# Shaping a nanobody interface against a bacterial DUF433 protein

The target is a bacterial protein containing a DUF433 domain, and the sequence used here may be just one domain of it. The site is mostly helical, with a few residues contributed by loops.

Target sequence: MSYQDIITIEPDKRGGKPCIRRMRITVYDVLGWLASGMSYAEILEDFPELTEDDIRACLEFAADREHRLVATVGAA

Starting nanobody (VHH): EVQLVESGGGLVQPGRSLTLSCAASGFTVRGYLMGWYRQAPGKQRELVAAIFRDYILYADSVKGRFTISRDNAKNSIYLQMNSLRPEDTALYYCAARDLIAMEAYWGQGTQVTVSS

The two are predicted to dock like this:
């Protein structure tokens, strides 16, 4: 549902980049596939462990700059 | 009407620089995945650089040499190409991708030729 339930940041995984759950797939990986012209269906075919919600979570995470800043301050 | 107009291509010597510009109309570049793509003769079109919000992506072959930027006030993106090589010769396209609707819009392209 929310990207906060899907996107994780682990210091020792992929250099601390935001990943989908505890997978090694980063938000950058998904954005790169989309930028290369892959559709959601093509991505899900190649990575069947992903769902459309995972892809949308990557987009929401990337777009939610102001929310991330507010959440960081509030969670401290 | 959505339009993307590339400019700044040309013939240059290896090691020199060029700046490509892409002016967008009919939408705001801020909300799209904006990108530069290139196609050399006999090859598939490939991603060169893209920008989405604060995320910037580069092809490995251009990292450190090319820089993409976005000017929201001018509704434009740019590609600064430094240390140009003959293998950078291609027709360069600007594109906008609506990642929610899964639609893409393309410019006509601007030719970059790096001759040795």
């Amino acid at each position: 549902m929310s990207y906060q339930d899907i996107i994780t940041i682990e210091p020792d995984k992929r250099g601390g980049k935001p990943c989908i759950r505890r997978m090694r797939i980063t938000v950058y990986d998904v954005l790169g596939w989309l930028a290369s012209g892959m559709s959601y269906a093509e991505i899900l075919e190649d990575f069947p462990e992903l769902t459309e919600d995972d892809i949308r979570a990557c987009l929401e995470f990337a777009a939610d700059r102001e929310h991330r800043l507010v959440a960081t301050v509030g969670a401290a | 009407e959505v339009q993307l107009v590339e400019s700044g291509g040309g013939l240059v010597q290896p090691g020199r620089s060029l700046t490509l510009s892409c002016a967008a109309s009919g939408f705001t570049v801020r909300g799209y995945l904006m990108g530069w793509y290139r196609q050399a003769p006999g090859k598939q079109r490939e991603l060169v650089a893209a920008i989405f919000r604060d995320y910037i992506l580069y092809a490995d072959s251009v990292k450190g040499r090319f820089t993409i930027s976005r000017d929201n006030a001018k509704n434009s993106i740019y590609l600064q190409m430094n240390s140009l090589r003959p293998e950078d010769t291609a027709l360069y396209y600007c594109a906008a991708r609506d990642l929610i609707a899964m639609e893409a819009y393309w410019g006509q392209g601007t030719q970059v030729t790096v001759s040795s």

Every structure and outcome here comes from a structure prediction model, with no binding measurements behind it. Residues are numbered sequentially along each chain, not by an antibody scheme. Each round alters the working design, the best variant so far, and is judged against it.

## Round 1: R53T and Y55F

Two CDR2 residues change together, Arg53 to threonine and Tyr55 to phenylalanine. The starting nanobody cannot be placed reliably on the target, so neither has contacts to describe.

The pair is predicted to boost binding greatly, and this becomes the working design. Thr53 rests on target Ala62 and hydrogen-bonds to its backbone, while Phe55 settles among target Val27, Tyr28, Leu31, Phe61 and Ala62. A less polar loop plausibly suits this hydrophobic patch, but the credit cannot be divided between the two changes.

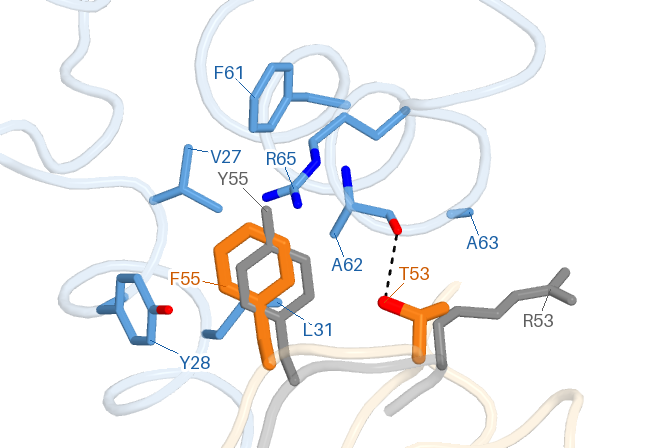
R53T and Y55F near target Val27, Tyr28, Leu31, Phe61 and Ala62, with old side chains gray, new ones orange and target residues blue. These views use one predicted model apiece and draw its polar contacts as dashes; the text follows the consensus of the predictions, so the two can differ.

## Round 2: I100Y

In CDR3, tyrosine replaces Ile100, which only grazes target Leu59.

The change is predicted to be neutral, so isoleucine stays. The ring makes fuller contact with Leu59 to no evident benefit, which suggests a peripheral position.

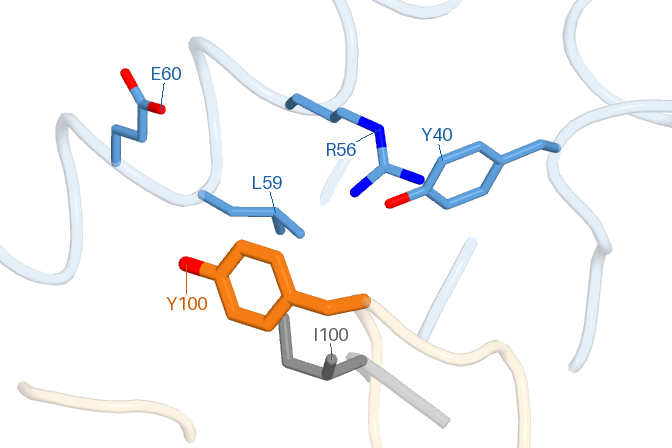
I100Y beside target Tyr40, Arg56, Leu59 and Glu60.

## Round 3: F52P

Phe52 of CDR2, which lies against target Leu31 and Ala62, becomes proline.

This variant is expected to be a far weaker binder and is set aside. It has no dependable pose. Removing the ring probably strips out hydrophobic packing, and proline may also distort the start of the loop.

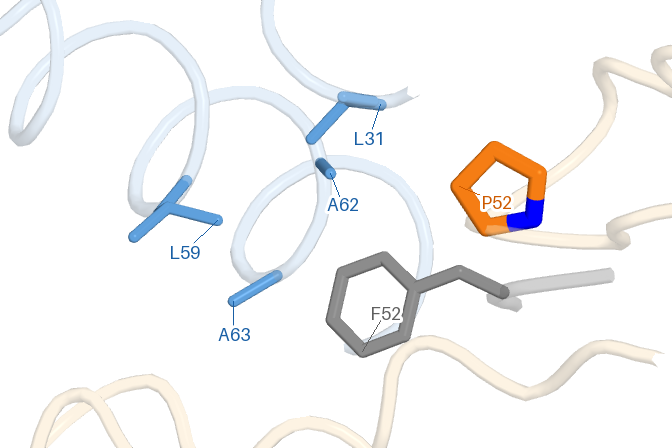
F52P with target Leu31, Leu59, Ala62 and Ala63.

## Round 4: T53V

The binder's Thr53 touches target Ala62 and hydrogen-bonds to its backbone. Valine has nearly the same shape, with a methyl in place of the hydroxyl.

The modelled interface deteriorates, and threonine is retained. Val53 contacts target Ala62 and Glu66 but makes no hydrogen bond. Presumably so small a side chain adds too little packing to repay that loss.

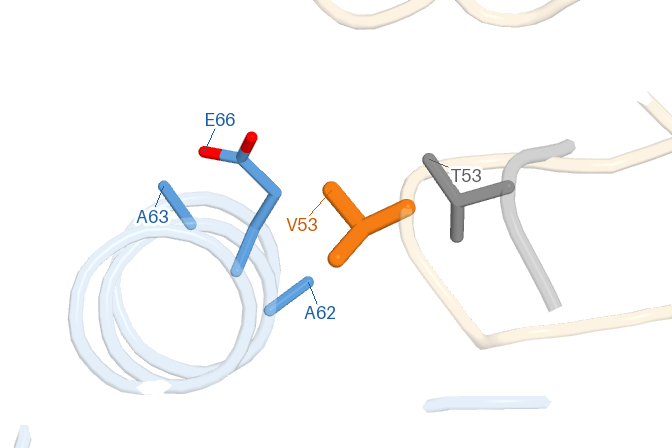
T53V next to target Ala62, Ala63 and Glu66.

## Round 5: D54V

Asp54 in CDR2 forms a salt bridge with target Arg65. Here it becomes valine.

The variant is predicted to bind more tightly and takes over as the working design. The bridge is gone, but Val54 lies against target Glu66 and Leu69, and its backbone hydrogen-bonds to Glu66. Elsewhere, binder Phe52 reaches target Leu59, and framework Arg70 gains a salt bridge with target Glu66. Removing a negative charge near that glutamate probably lets the loop seat better, with valine offering a nonpolar partner for Leu69.

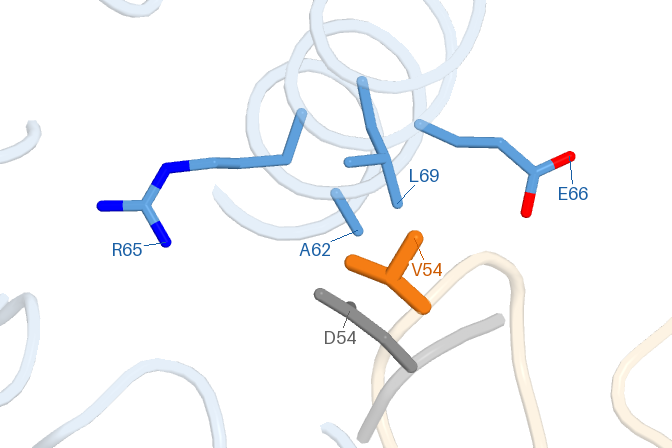
D54V among target Ala62, Arg65, Glu66 and Leu69.

## Round 6: F52T

Threonine replaces the binder's Phe52, which now contacts target Leu31, Leu59 and Ala62.

The change is predicted to be strongly deleterious, and phenylalanine stays. The model can no longer settle on a placement. Threonine lacks proline's backbone restrictions, so the missing large hydrophobic side chain is the simplest explanation for both results.

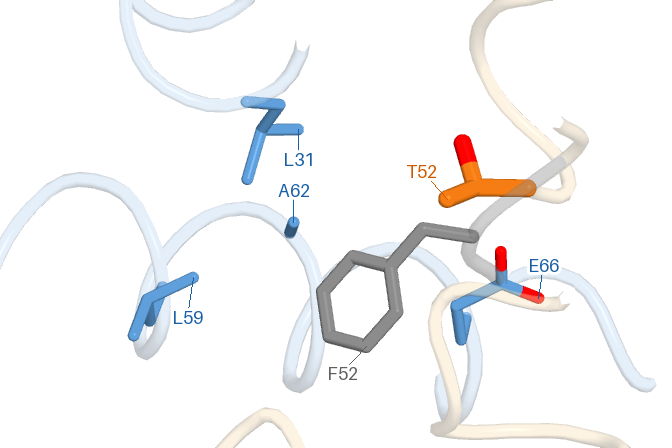
F52T with target Leu31, Leu59, Ala62 and Glu66.

## Round 7: V54R

Arginine takes the place of binder Val54, which touches target Glu66 and Leu69 and makes a backbone hydrogen bond to Glu66.

This is predicted to diminish binding sharply, so valine is kept. Arg54 lies along target Arg65 and hydrogen-bonds to its backbone. Binder Thr53 trades its contact with target Glu66 for Ala63, and the framework Arg70 salt bridge disappears. A long, positive side chain beside Arg65 seems to disrupt the whole arrangement around Glu66.

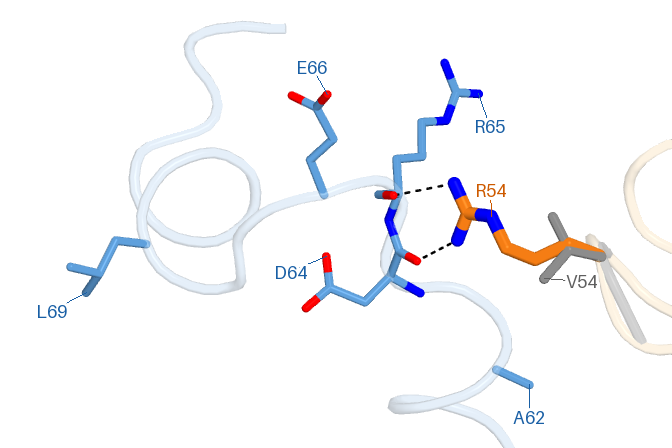
V54R near target Ala62, Asp64, Arg65, Glu66 and Leu69.

## Round 8: R97V

Arg97 in CDR3 leans on target Ala35 and hydrogen-bonds to its backbone. It is changed to valine.

The variant is predicted to bind much more weakly and is dropped. Val97 makes no lasting contact with the target. Backbone carbonyls near the end of a helix are often free to accept hydrogen bonds, and valine's side chain probably fails for want of both reach and a donor.

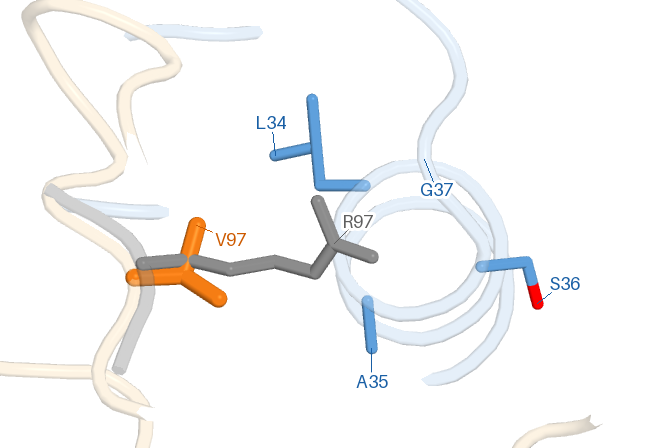
R97V opposite target Leu34, Ala35, Ser36 and Gly37.

## Round 9: L33N

Leu33 of CDR1, also in contact with target Ala35, becomes asparagine.

A far weaker binder is expected, and leucine remains. No trustworthy pose emerges. The two side chains are similar in size, so the likely cost is burying a polar amide against alanine's methyl group.

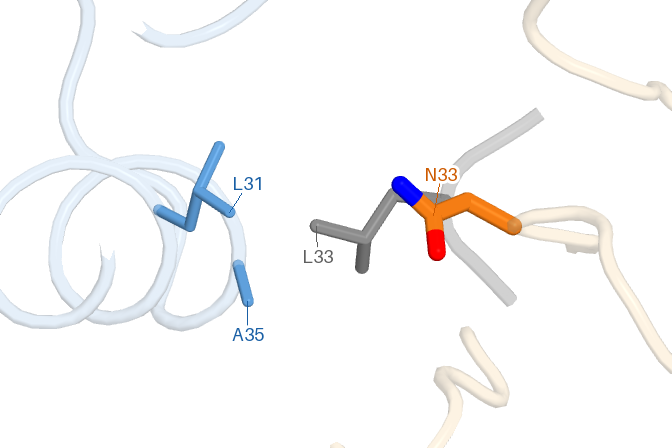
L33N beside target Leu31 and Ala35.

## Round 10: V54P

Proline is tried at binder Val54, the residue that meets target Leu69 and hydrogen-bonds through its backbone to Glu66.

The modelled interface deteriorates severely, leaving the working design unchanged. The nanobody's position becomes uncertain. Proline has no backbone NH and restricts the loop's shape, either of which could spoil the fit against Glu66.

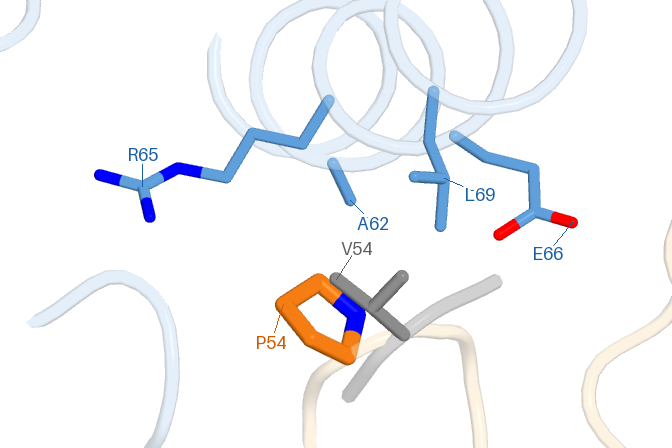
V54P with target Ala62, Arg65, Glu66 and Leu69.

## Round 11: F55I

The binder's Phe55, surrounded by target Val27, Tyr28, Leu31, Phe61 and Ala62, becomes isoleucine.

Predicted binding is essentially unchanged, and phenylalanine stays. Ile55 keeps target Tyr28, Leu31 and Ala62 but loses Val27 and Phe61, and binder Val54 loses its backbone hydrogen bond. Hydrophobic cover over part of this patch appears sufficient, even without a ring.

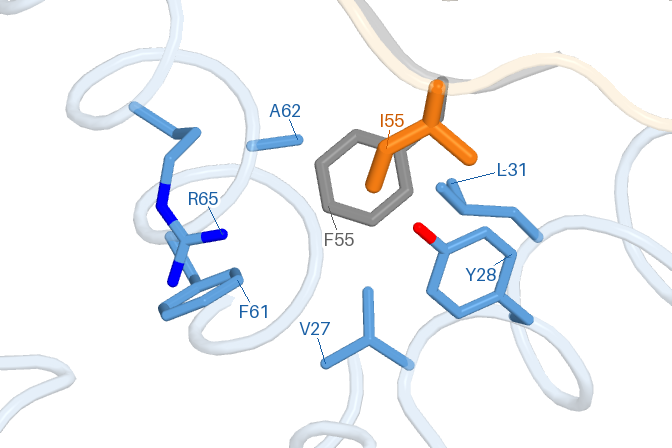
F55I among target Val27, Tyr28, Leu31, Phe61 and Ala62.

## Round 12: F52Q and I100Q

Two binder residues become glutamine. Phe52 sits against target Leu31, Leu59 and Ala62, whereas Ile100 merely brushes target Tyr40, Arg56 and Leu59.

Together the changes are predicted to be highly deleterious, and neither is carried forward. The complex has no convincing arrangement. Earlier rounds make the loss of Phe52 the likelier cause, although I100Q is not tested alone.

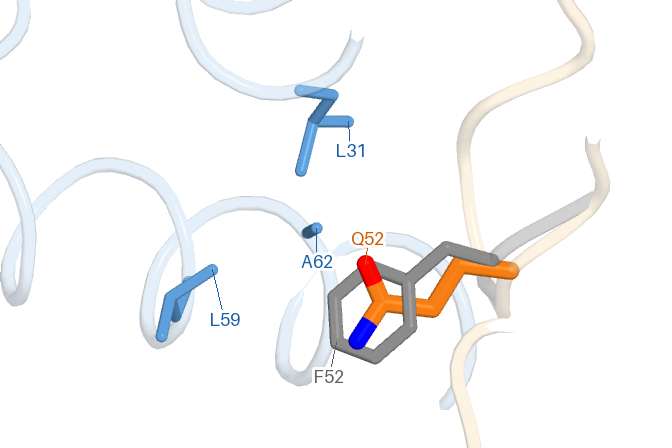
F52Q, laid onto the earlier design's pose, with target Leu31, Leu59 and Ala62.

## Round 13: M102R

Met102 in CDR3, which contacts target Leu34 and Tyr40, is exchanged for arginine.

The exchange is predicted to diminish binding greatly, so methionine is retained. Arg102 keeps the Tyr40 contact and forms a salt bridge with target Glu52, but it leaves Leu34 and comes close to target Arg56. The backbone hydrogen bond from binder Val54 also goes. Charge repulsion and lost nonpolar packing probably outweigh the new bridge.

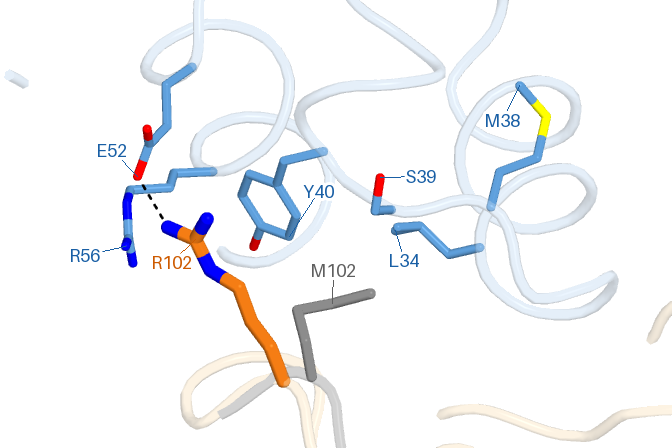
M102R near target Leu34, Tyr40, Glu52 and Arg56.

## Round 14: T53V

Valine replaces binder Thr53 again, this time with Val54 beside it. In this background the threonine touches target Ala62 and Glu66 and still hydrogen-bonds to the Ala62 backbone.

The variant is predicted to bind more weakly and is not kept. Val53 contacts target Ala62, Ala63 and Glu66 without that hydrogen bond. Glu66 also loses its hydrogen bond from binder Val54 and its salt bridge with binder Arg70. Once more, a little extra packing seems poor compensation for polar links.

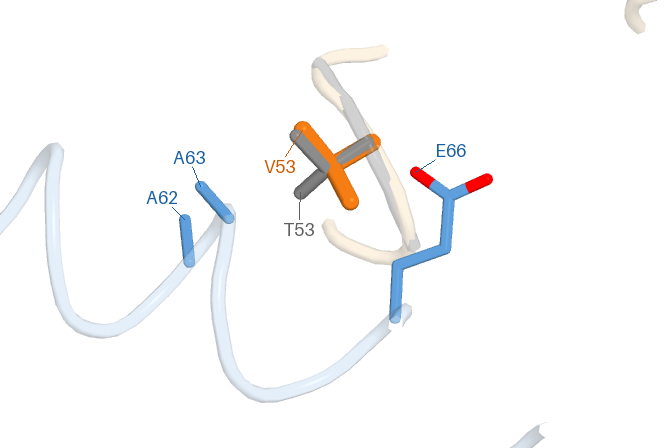
T53V shown with target Ala62, Ala63 and Glu66.

## Round 15: V54K

Lysine is substituted for binder Val54, which sits against target Glu66 and Leu69.

This is expected to be a much weaker binder, and valine stays. The model finds no reliable pose, so there are no contacts to interpret. Taken with the arginine result, it suggests that a long, positive side chain is unwelcome beside target Arg65, despite the neighbouring glutamate.

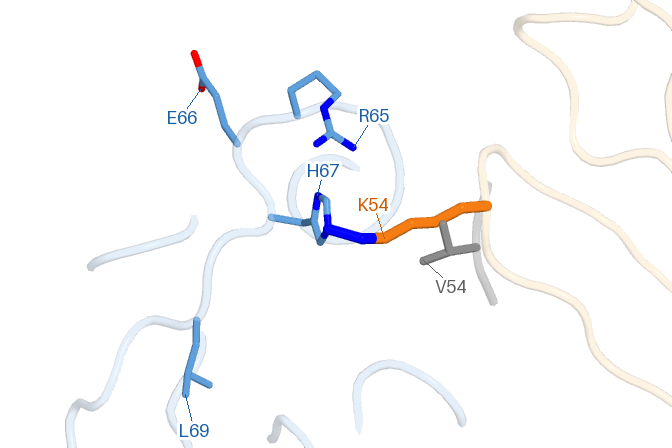
V54K beside target Arg65, Glu66, His67 and Leu69.

## Round 16: T53Y

Tyrosine replaces binder Thr53, which contacts target Ala62 and Glu66 and hydrogen-bonds to the Ala62 backbone.

The change is predicted to be beneficial and joins the working design. Tyr53 gives up the hydrogen bond and lies across target Ala62, Ala63 and Glu66. Valine touched the same residues, so those contacts alone do not explain the difference. The broad ring may cover the small alanines more fully, and here the links from binder Val54 and Arg70 to Glu66 survive.

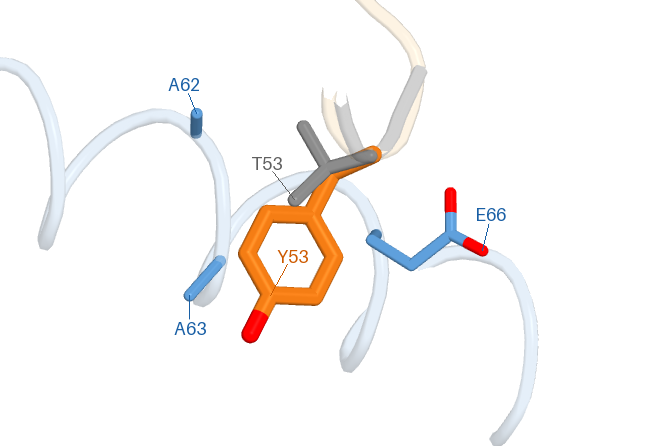
T53Y against target Ala62, Ala63 and Glu66.

## The best design and what the target asks of it

The best design overall carries R53Y, D54V and Y55F, all in CDR2: EVQLVESGGGLVQPGRSLTLSCAASGFTVRGYLMGWYRQAPGKQRELVAAIFYVFILYADSVKGRFTISRDNAKNSIYLQMNSLRPEDTALYYCAARDLIAMEAYWGQGTQVTVSS

It is expected to be a far stronger binder than the start, although the modelled interface is only moderately confident.

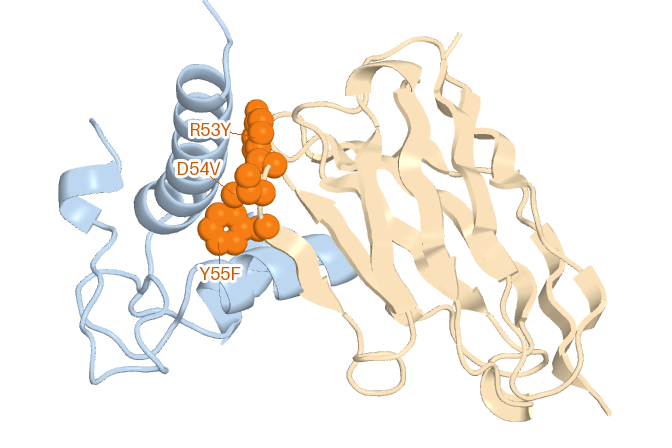
The whole final complex, with the target pale blue, the binder pale orange and side chains that differ from the start as orange spheres.

The predictions favor a hydrophobic CDR2 spread across the target's helices. Binder position 52 does best with phenylalanine against target Leu31, Leu59 and Ala62. Position 55 takes either phenylalanine or isoleucine over target Tyr28 and Leu31. At 53, a broad tyrosine ring ranks above a hydrogen-bonding threonine, which ranks above valine. At 54, compact, nonpolar valine is preferred, with its backbone and framework Arg70 both engaging target Glu66.

A second patch centres on target Ala35, where the predictions favor nonpolar Leu33 and the long hydrogen-bond donor Arg97 from the binder, along with uncharged Met102 against target Tyr40. Binder Tyr37, Leu47, Leu57 and Leu99 also make contact but are never varied, and position 100 accepts isoleucine or tyrosine.

The predictions argue against proline at binder positions 52 and 54, small or polar residues at 52, a polar one at 33 and a short one at 97. They also disfavor charge at 54 and positive charge at 102, where nonpolar side chains fare better even than ones that form a salt bridge.